The target was an Lsr2 dimerization domain-containing protein from Nocardiaceae.

Target sequence: MPKKTIVQFLDDLDGKELPEDTEPTFITYKGTSYKLYLSDINKGKLDTALEKFIKDAEVVTAGTAAGAGGGFGAKPAAQVRVEAAGHTLAEVRAWAMQQDGLKVSEKGRLSEEVWTKFEEAHSS

Starting minibinder sequence: SLSKEEQEAILRNIRRYKAKLKAVKAGGDSDAAEIPRLQLLIIILILMLLAETDDEDAQENLQDALAAVAEDGDVDYAEDAAEDYVNSQ

Predicted complex (target, then binder):
């Protein structure tokens, strides 16, 4: 008789048995990432429960924030200098939206290019 | 939407995680990482109830329960709020 090792997952919300091929769900909350195993039904309930809170929330991705090598909240050096000179994110965004050829989102972080060009234009 | 049976199951699971949380707090330092995890599970369960209702008073009460757990770890308040909601259905 061949032997087979079985991994048994239990649903983290209700304790019910899950298929052995259940994909984990990852949640980051207050800076800590948690791995949860949830049934498809409970994944759906979680999605529904979160919809009210995330539909208008700012999307932050490693690609948007990470152009400067790490993706863990490091600010571009130009941003640090511009903010030290007394300029706000909102001011820089409004300025950048008036510039031809700059790609500027209405929300979220501004690219290093935007901060660098603002700094060049304002010589602070 | 949630059936009454599903809402009652959510309330039972809030109670289960509240009991586990109190046991961890009483039982020692080796389980300290479980406290924020159990609080998050309770928050998720309250979020499921909050998504169920369009009643503004129920929404406010459940939002207060979320804040109580998240800010103060007050799982007794959270259970009371969840029980009041489920029993009103």
């Amino acid at each position: 008789m061949p032997k087979k090792t079985i991994v048994q997952f239990l649903d983290d919300l209700d304790g019910k048995e899950l298929p052995e091929d259940t994909e984990p769900t990852f949640i980051t909350y207050k800076g800590t990432s948690y791995k949860l195993y949830l049934s498809d039904i409970n994944k759906g309930k979680l999605d529904t429960a979160l919809e009210k809170f995330i539909k208008d929330a700012e999307v932050v991705t490693a690609g948007t924030a990470a152009g400067a090598g790490g993706g863990f909240g490091a600010k571009p050096a130009a941003q640090v200098r511009v903010e030290a000179a007394g300029h706000t994110l909102a001011e820089v965004r409004a300025w950048a939206m008036q510039q031809d050829g700059l790609k500027v989102s209405e929300k979220g972080r501004l690219s290093e290019e935007v901060w660098t060009k603002f700094e060049e234009a304002h010589s602070s | 939407s949630l059936s009454k049976e599903e809402q009652e199951a959510i309330l039972r699971n809030i109670r289960r995680y509240k009991a586990k949380l109190k046991a961890v707090k009483a039982g020692g330092d080796s389980d300290a990482a479980e406290i924020p995890r159990l609080q998050l599970l309770i928050i998720i369960l309250i979020l499921m109830l909050l998504a169920e209702t369009d009643d503004e008073d129920a929404q406010e009460n459940l939002q207060d329960a979320l804040a109580a757990v998240a800010e103060d770890g007050d799982v007794d308040y959270a259970e009371d709020a969840a029980e009041d909601y489920v029993n009103s259905q």

Nothing here was measured: every structure and every effect on binding was predicted.

## Trial 1

The variant with R to Q at position 37, I to K at position 43 and L to F at position 47 was predicted to bind far less strongly than the starting design. All three sat on the binder's second helix. R37 had formed a salt bridge with the target's D12, while I43 and L47 had rested against its Y29 and F53. The variant could not be placed reliably, so I couldn't single out a culprit.

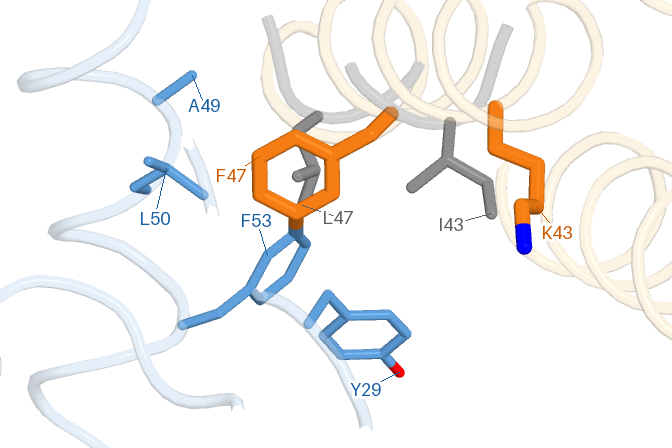
Binder edits L to F at position 47 and I to K at position 43, with old side chains gray, new ones orange, and target Y29, A49, L50 and F53 blue. Here and below, any dashes link polar atoms that lie close in one sampled model; some don't hold up in repeat predictions, and the text doesn't count them.

## Trial 2

The binder received L to R at position 41 and A to K at position 70. The predicted outcome for binding was a steep decline, with no dependable pose. L41, on the second helix, had lain against the target's D12 and L36. A70, on the third, had made a backbone hydrogen bond to target K30. Either new positive charge might have been unwelcome, one in a partly greasy site, the other beside a lysine.

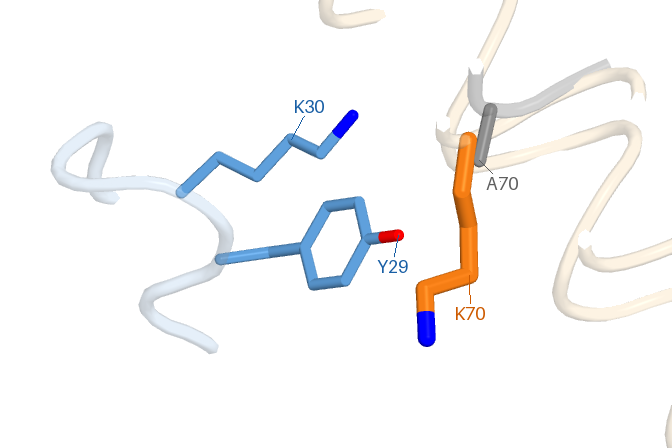
A to K at binder position 70, with target Y29 and K30.

## Trial 3

It seemed from the prediction that L to F at position 40 left affinity lower. This second-helix leucine had nestled against the target's strand residues Y29 and Y34. Phenylalanine kept the hydrophobic character, but the binder's placement became uncertain. Perhaps a rigid ring fitted less well between the tyrosines.

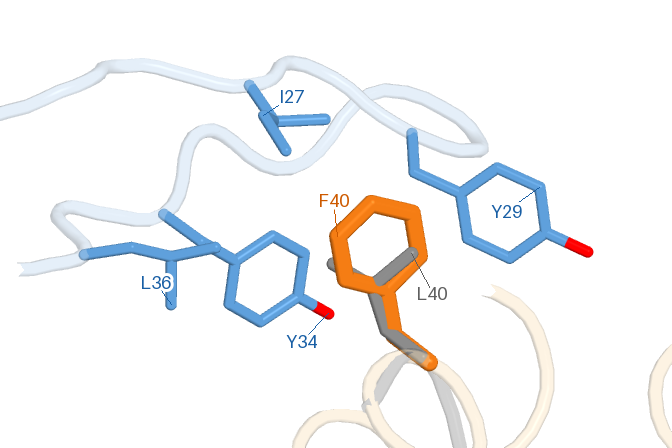
L to F at binder position 40, overlaid on the earlier pose, with target I27, Y29, Y34 and L36.

## Trial 4

With A to S at position 9, the modelled complex seemed more tightly bound. Neither side chain at this first-helix position kept a steady hold on the target, so the contacts didn't explain the gain. S9 was carried forward in the best design so far.

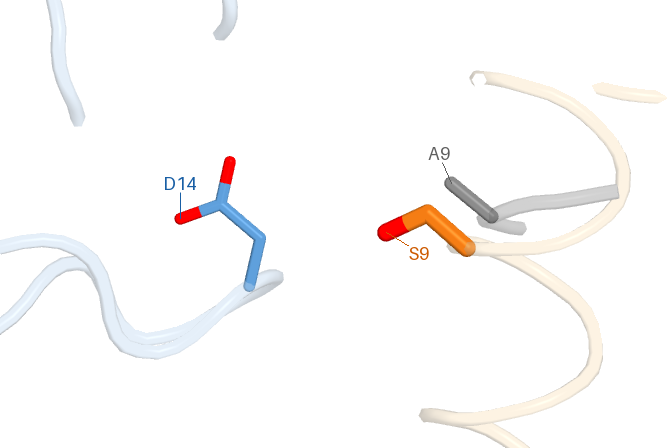
A to S at binder position 9, with target D14.

## Trial 5

If I had to sum up L to D at position 2 plus L to D at position 41, my word for the predicted binding would be worse. L2, in the binder's opening loop, had leaned on target K45, and aspartate let that contact go. D41 only grazed the target's D12, L13 and L36. A carboxylate beside another aspartate and two leucines looked a poor match, though either edit could have contributed.

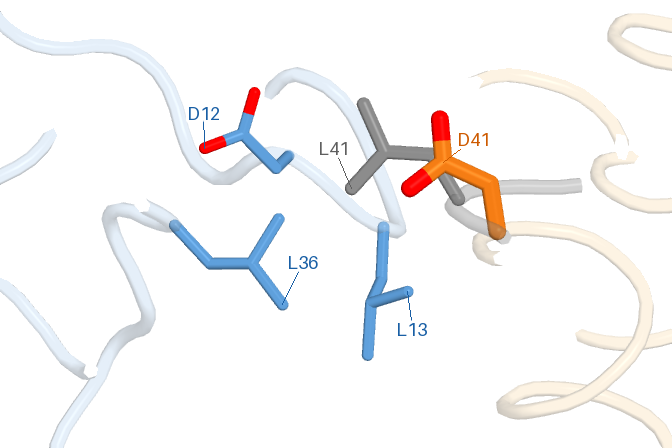
L to D at binder position 41, with target D12, L13 and L36.

## Trial 6

The next variant carried H in place of L at position 41, and its predicted affinity fell far below the best design so far. No trustworthy pose emerged. This time the leucine's replacement stood alone, and with the arginine and aspartate variants it suggested that the site by target L36 preferred a nonpolar side chain.

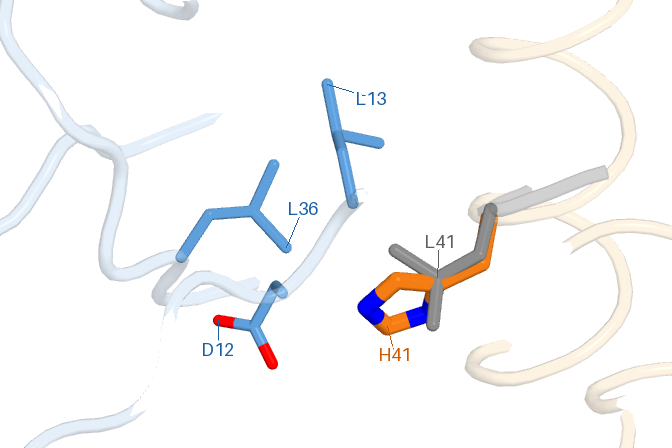
L to H at binder position 41, with target D12, L13 and L36.

## Trial 7

The variant with R to S at position 37 was predicted to bind less strongly. Serine still touched target Y34, but the salt bridge to target D12 vanished, and the binder's L41 lost contact with target L36. I inferred that arginine's reach and charge helped secure this end of the helix.

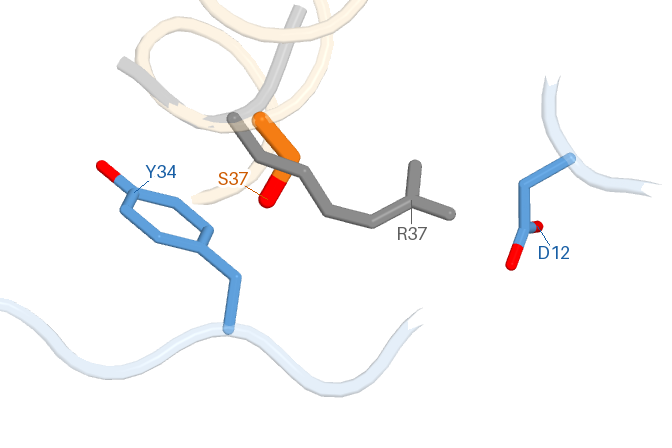
R to S at binder position 37, with target D12 and Y34.

## Trial 8

The edit was A to I at position 70, and the computed outcome for binding was essentially no change. The hydrogen bond to target K30 survived, as one made by the backbone could, and the extra hydrophobic bulk found no new partner. Alanine stayed.

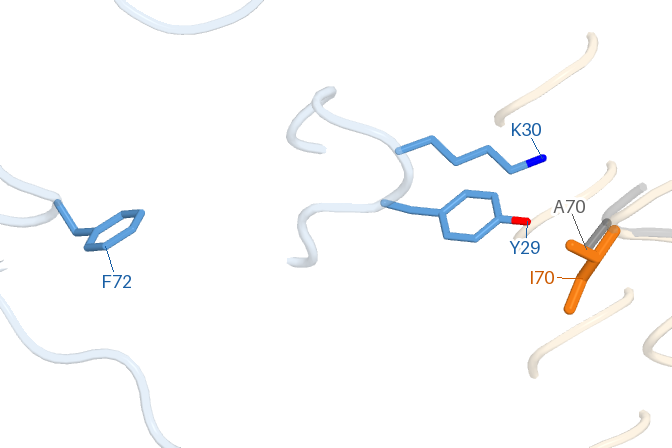
A to I at binder position 70, with target Y29, K30 and F72.

## Trial 9

It appeared that L to Q at position 40 left predicted affinity much lower. Leucine's contacts with target Y29 and Y34 gave way to an unresolved pose. A polar amide presumably made a poor cover for those rings, and since phenylalanine had also fallen short, shape seemed to matter along with greasiness.

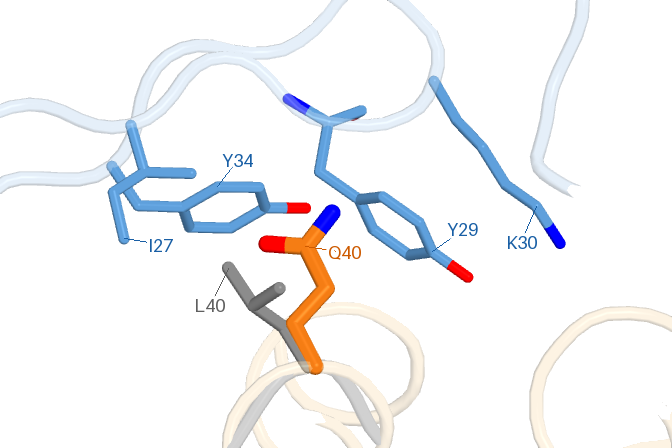
L to Q at binder position 40, overlaid on the earlier pose, with target I27, Y29, K30 and Y34.

## Trial 10

With E to R at position 6, Y to T at position 17 and A to F at position 51, the modelled complex seemed far more loosely bound. On the first helix, E6 had paired with target K45, and Y17 had hydrogen-bonded to the backbone of target D12. On the second, A51 had sat against target A49. Charge reversal or crowding might have hurt, but without a credible pose I couldn't separate the causes.

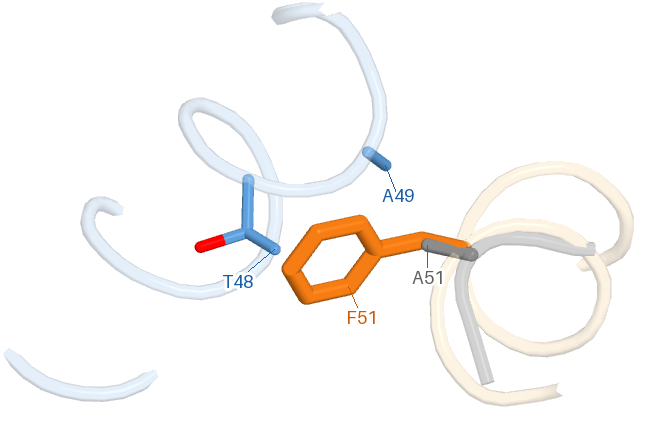
A to F at binder position 51, overlaid on the earlier pose, with target T48 and A49.

## Trial 11

My one-word summary of A to D at position 70 together with D to E at position 72 was, for predicted binding, better. Where alanine had offered a backbone hydrogen bond, D70 formed a salt bridge with target K30 and lay against target Y29, hydrogen-bonding to it. Position 72, also on the third helix, had no steady contact either way. Elsewhere, binder A51 gained target T48, while I43 lost target Y29. D70 looked the likelier contributor, though it was never tested alone. Both edits were kept.

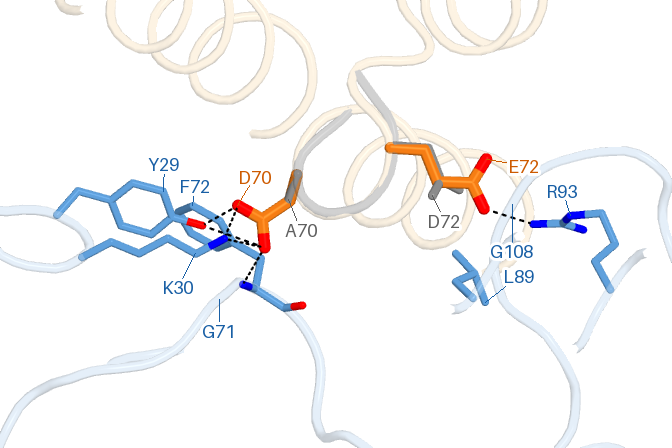
A to D at binder position 70 and D to E at position 72, with the old binder overlaid on the new pose and target residues including Y29 and K30.

## Trial 12

The binder took Y to L at position 17, and predicted affinity rose above the best design so far. Tyrosine had touched target L13 and hydrogen-bonded to the backbone of D12, whereas leucine merely brushed them. However, binder N13 and L41 gained contact with target L13, and R37 found the backbone of target K35, although M48 lost target L13 and A51 lost T48. The smaller side chain may have let its neighbours settle better. L17 was retained.

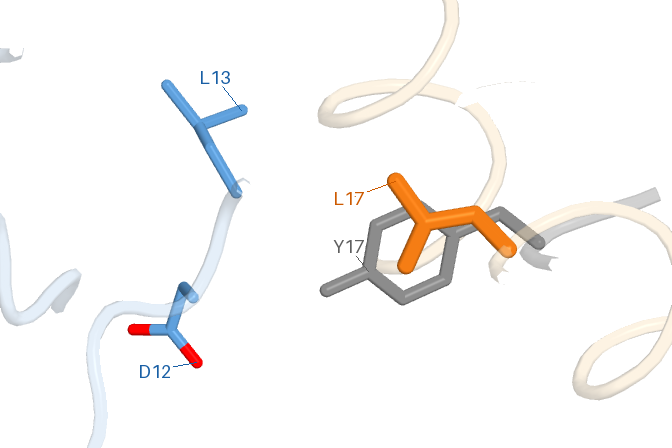
Y to L at binder position 17, with target D12 and L13.

## Trial 13

The variant combining I to M at position 43, L to Q at position 50 and E to D at position 52 was expected to bind more strongly. Flexible M43 reached target Y29, which isoleucine had stopped touching, while binder L40 lost that contact. Farther along the second helix, position 50 still only skimmed target K52 and F53, and position 52 had no lasting partner. Methionine offered a plausible explanation, but it wasn't isolated. All three edits went forward.

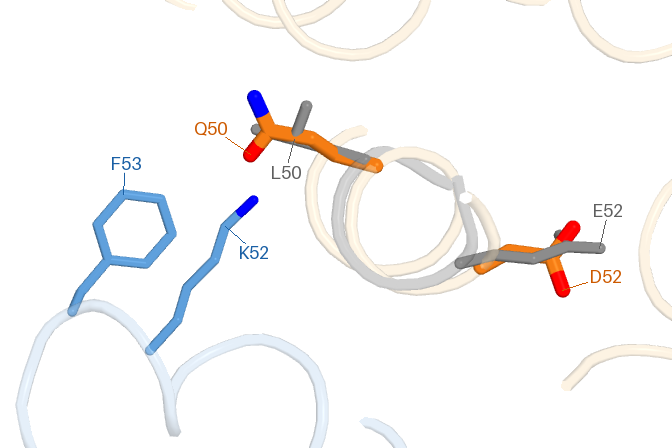
L to Q at binder position 50 and E to D at position 52, with target K52 and F53.

## Trial 14

Here the edit was L to F at position 47, this time alone. The predicted outcome for binding was a decline. Leucine had met target F53, and phenylalanine added A49 and L50 on the same target helix. Binder L40 regained target Y29, but I44 lost target L46. The ring may have widened its own footprint at a neighbour's expense.

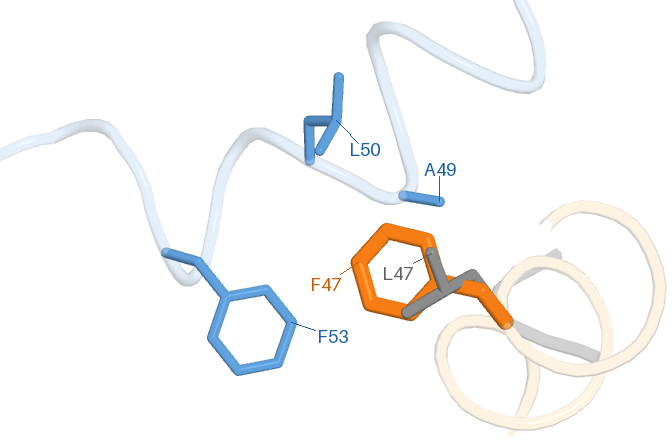
L to F at binder position 47, with target A49, L50 and F53.

## Trial 15

It seemed that E to K at position 6, M to V at position 43 and M to E at position 48 left predicted affinity far lower. K6 lost the salt bridge to target K45, and V43 no longer reached target Y29. On the second helix, M48 had spanned target L13, K45 and L46. Glutamate formed a salt bridge with K45 but abandoned the leucines. The pose shifted, and binder L2, A51 and D70 lost packing contacts too. The new charge pair apparently could not offset all this.

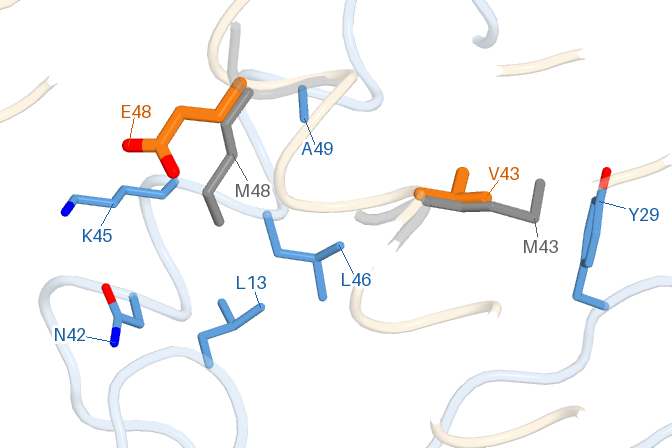
M to E at binder position 48 and M to V at position 43, with target residues including L13, Y29, K45 and L46.

## Trial 16

With M to A at position 48 alone, the modelled complex seemed much more loosely bound. Alanine gave up target L13, K45 and L46 and scarcely reached A49. Binder L47 picked up target A49, but A51 lost it, and both L2 and E6 let go of target K45. I read the long, nonpolar methionine as an anchor that also held nearby contacts in place.

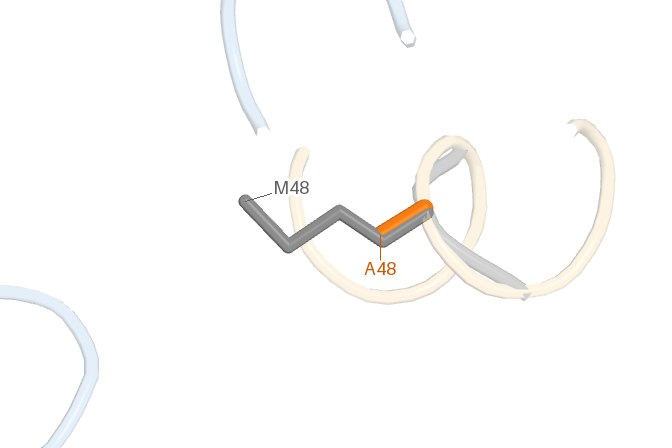
M to A at binder position 48, with the old binder overlaid on the new pose and no target residue near enough to draw.

## Trial 17

In a word, Q to A at position 63 was neutral for predicted binding. This third-helix glutamine had only glanced off target F53, so alanine presumably had little to lose by making no steady contact. Q63 stayed.

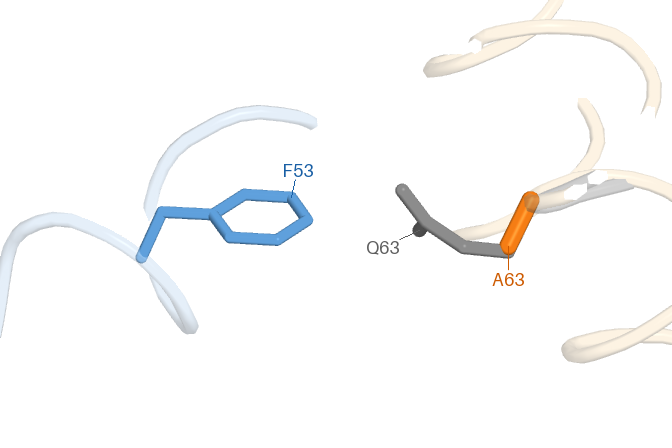
Q to A at binder position 63, with target F53.

## Trial 18

This variant carried L to Y at position 40, and predicted affinity dropped far below the best design so far. Leucine had been touching target Y34, and tyrosine added I27 and Y29, so the contacts alone didn't explain the loss. Alongside phenylalanine and glutamine, it suggested that this site favoured leucine's compact, nonpolar shape.

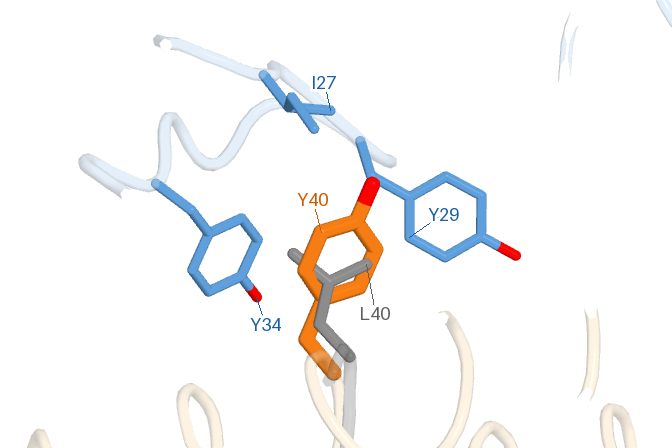
L to Y at binder position 40, with target I27, Y29 and Y34.

## What the target favoured

The best design overall came from trial 13, carrying S9, L17, M43, Q50, D52, D70 and E72. It had a confidently modelled interface and was predicted to bind far better than the start.

Final sequence: SLSKEEQESILRNIRRLKAKLKAVKAGGDSDAAEIPRLQLLIMILILMLQADTDDEDAQENLQDALAAVDEEGDVDYAEDAAEDYVNSQ

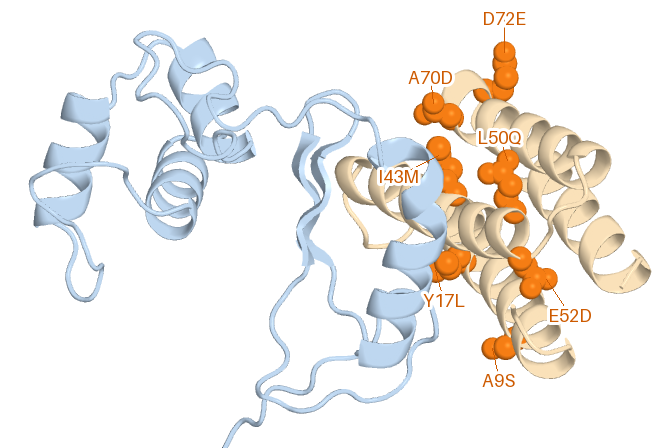
The final complex, with the target pale blue, the binder pale orange and side chains changed from the start as orange spheres.

The predictions favoured a second helix with a nonaromatic, hydrophobic face. Binder L40 and M43 covered target Y34 and Y29, L41, I44, L45 and M48 gathered around target L13, and L47 met target F53. Small A51 sat against target T48 and A49, and leucine outdid tyrosine at position 17.

Around that core, they favoured complementary charges: binder R37 for target D12 and, on evidence from combined edits, E6 for target K45 and D70 for target K30. They argued against rings at positions 40 and 47, polar or charged replacements at 40, 41 and 48, and short side chains at 37 and 48, even where a replacement picked up new contacts.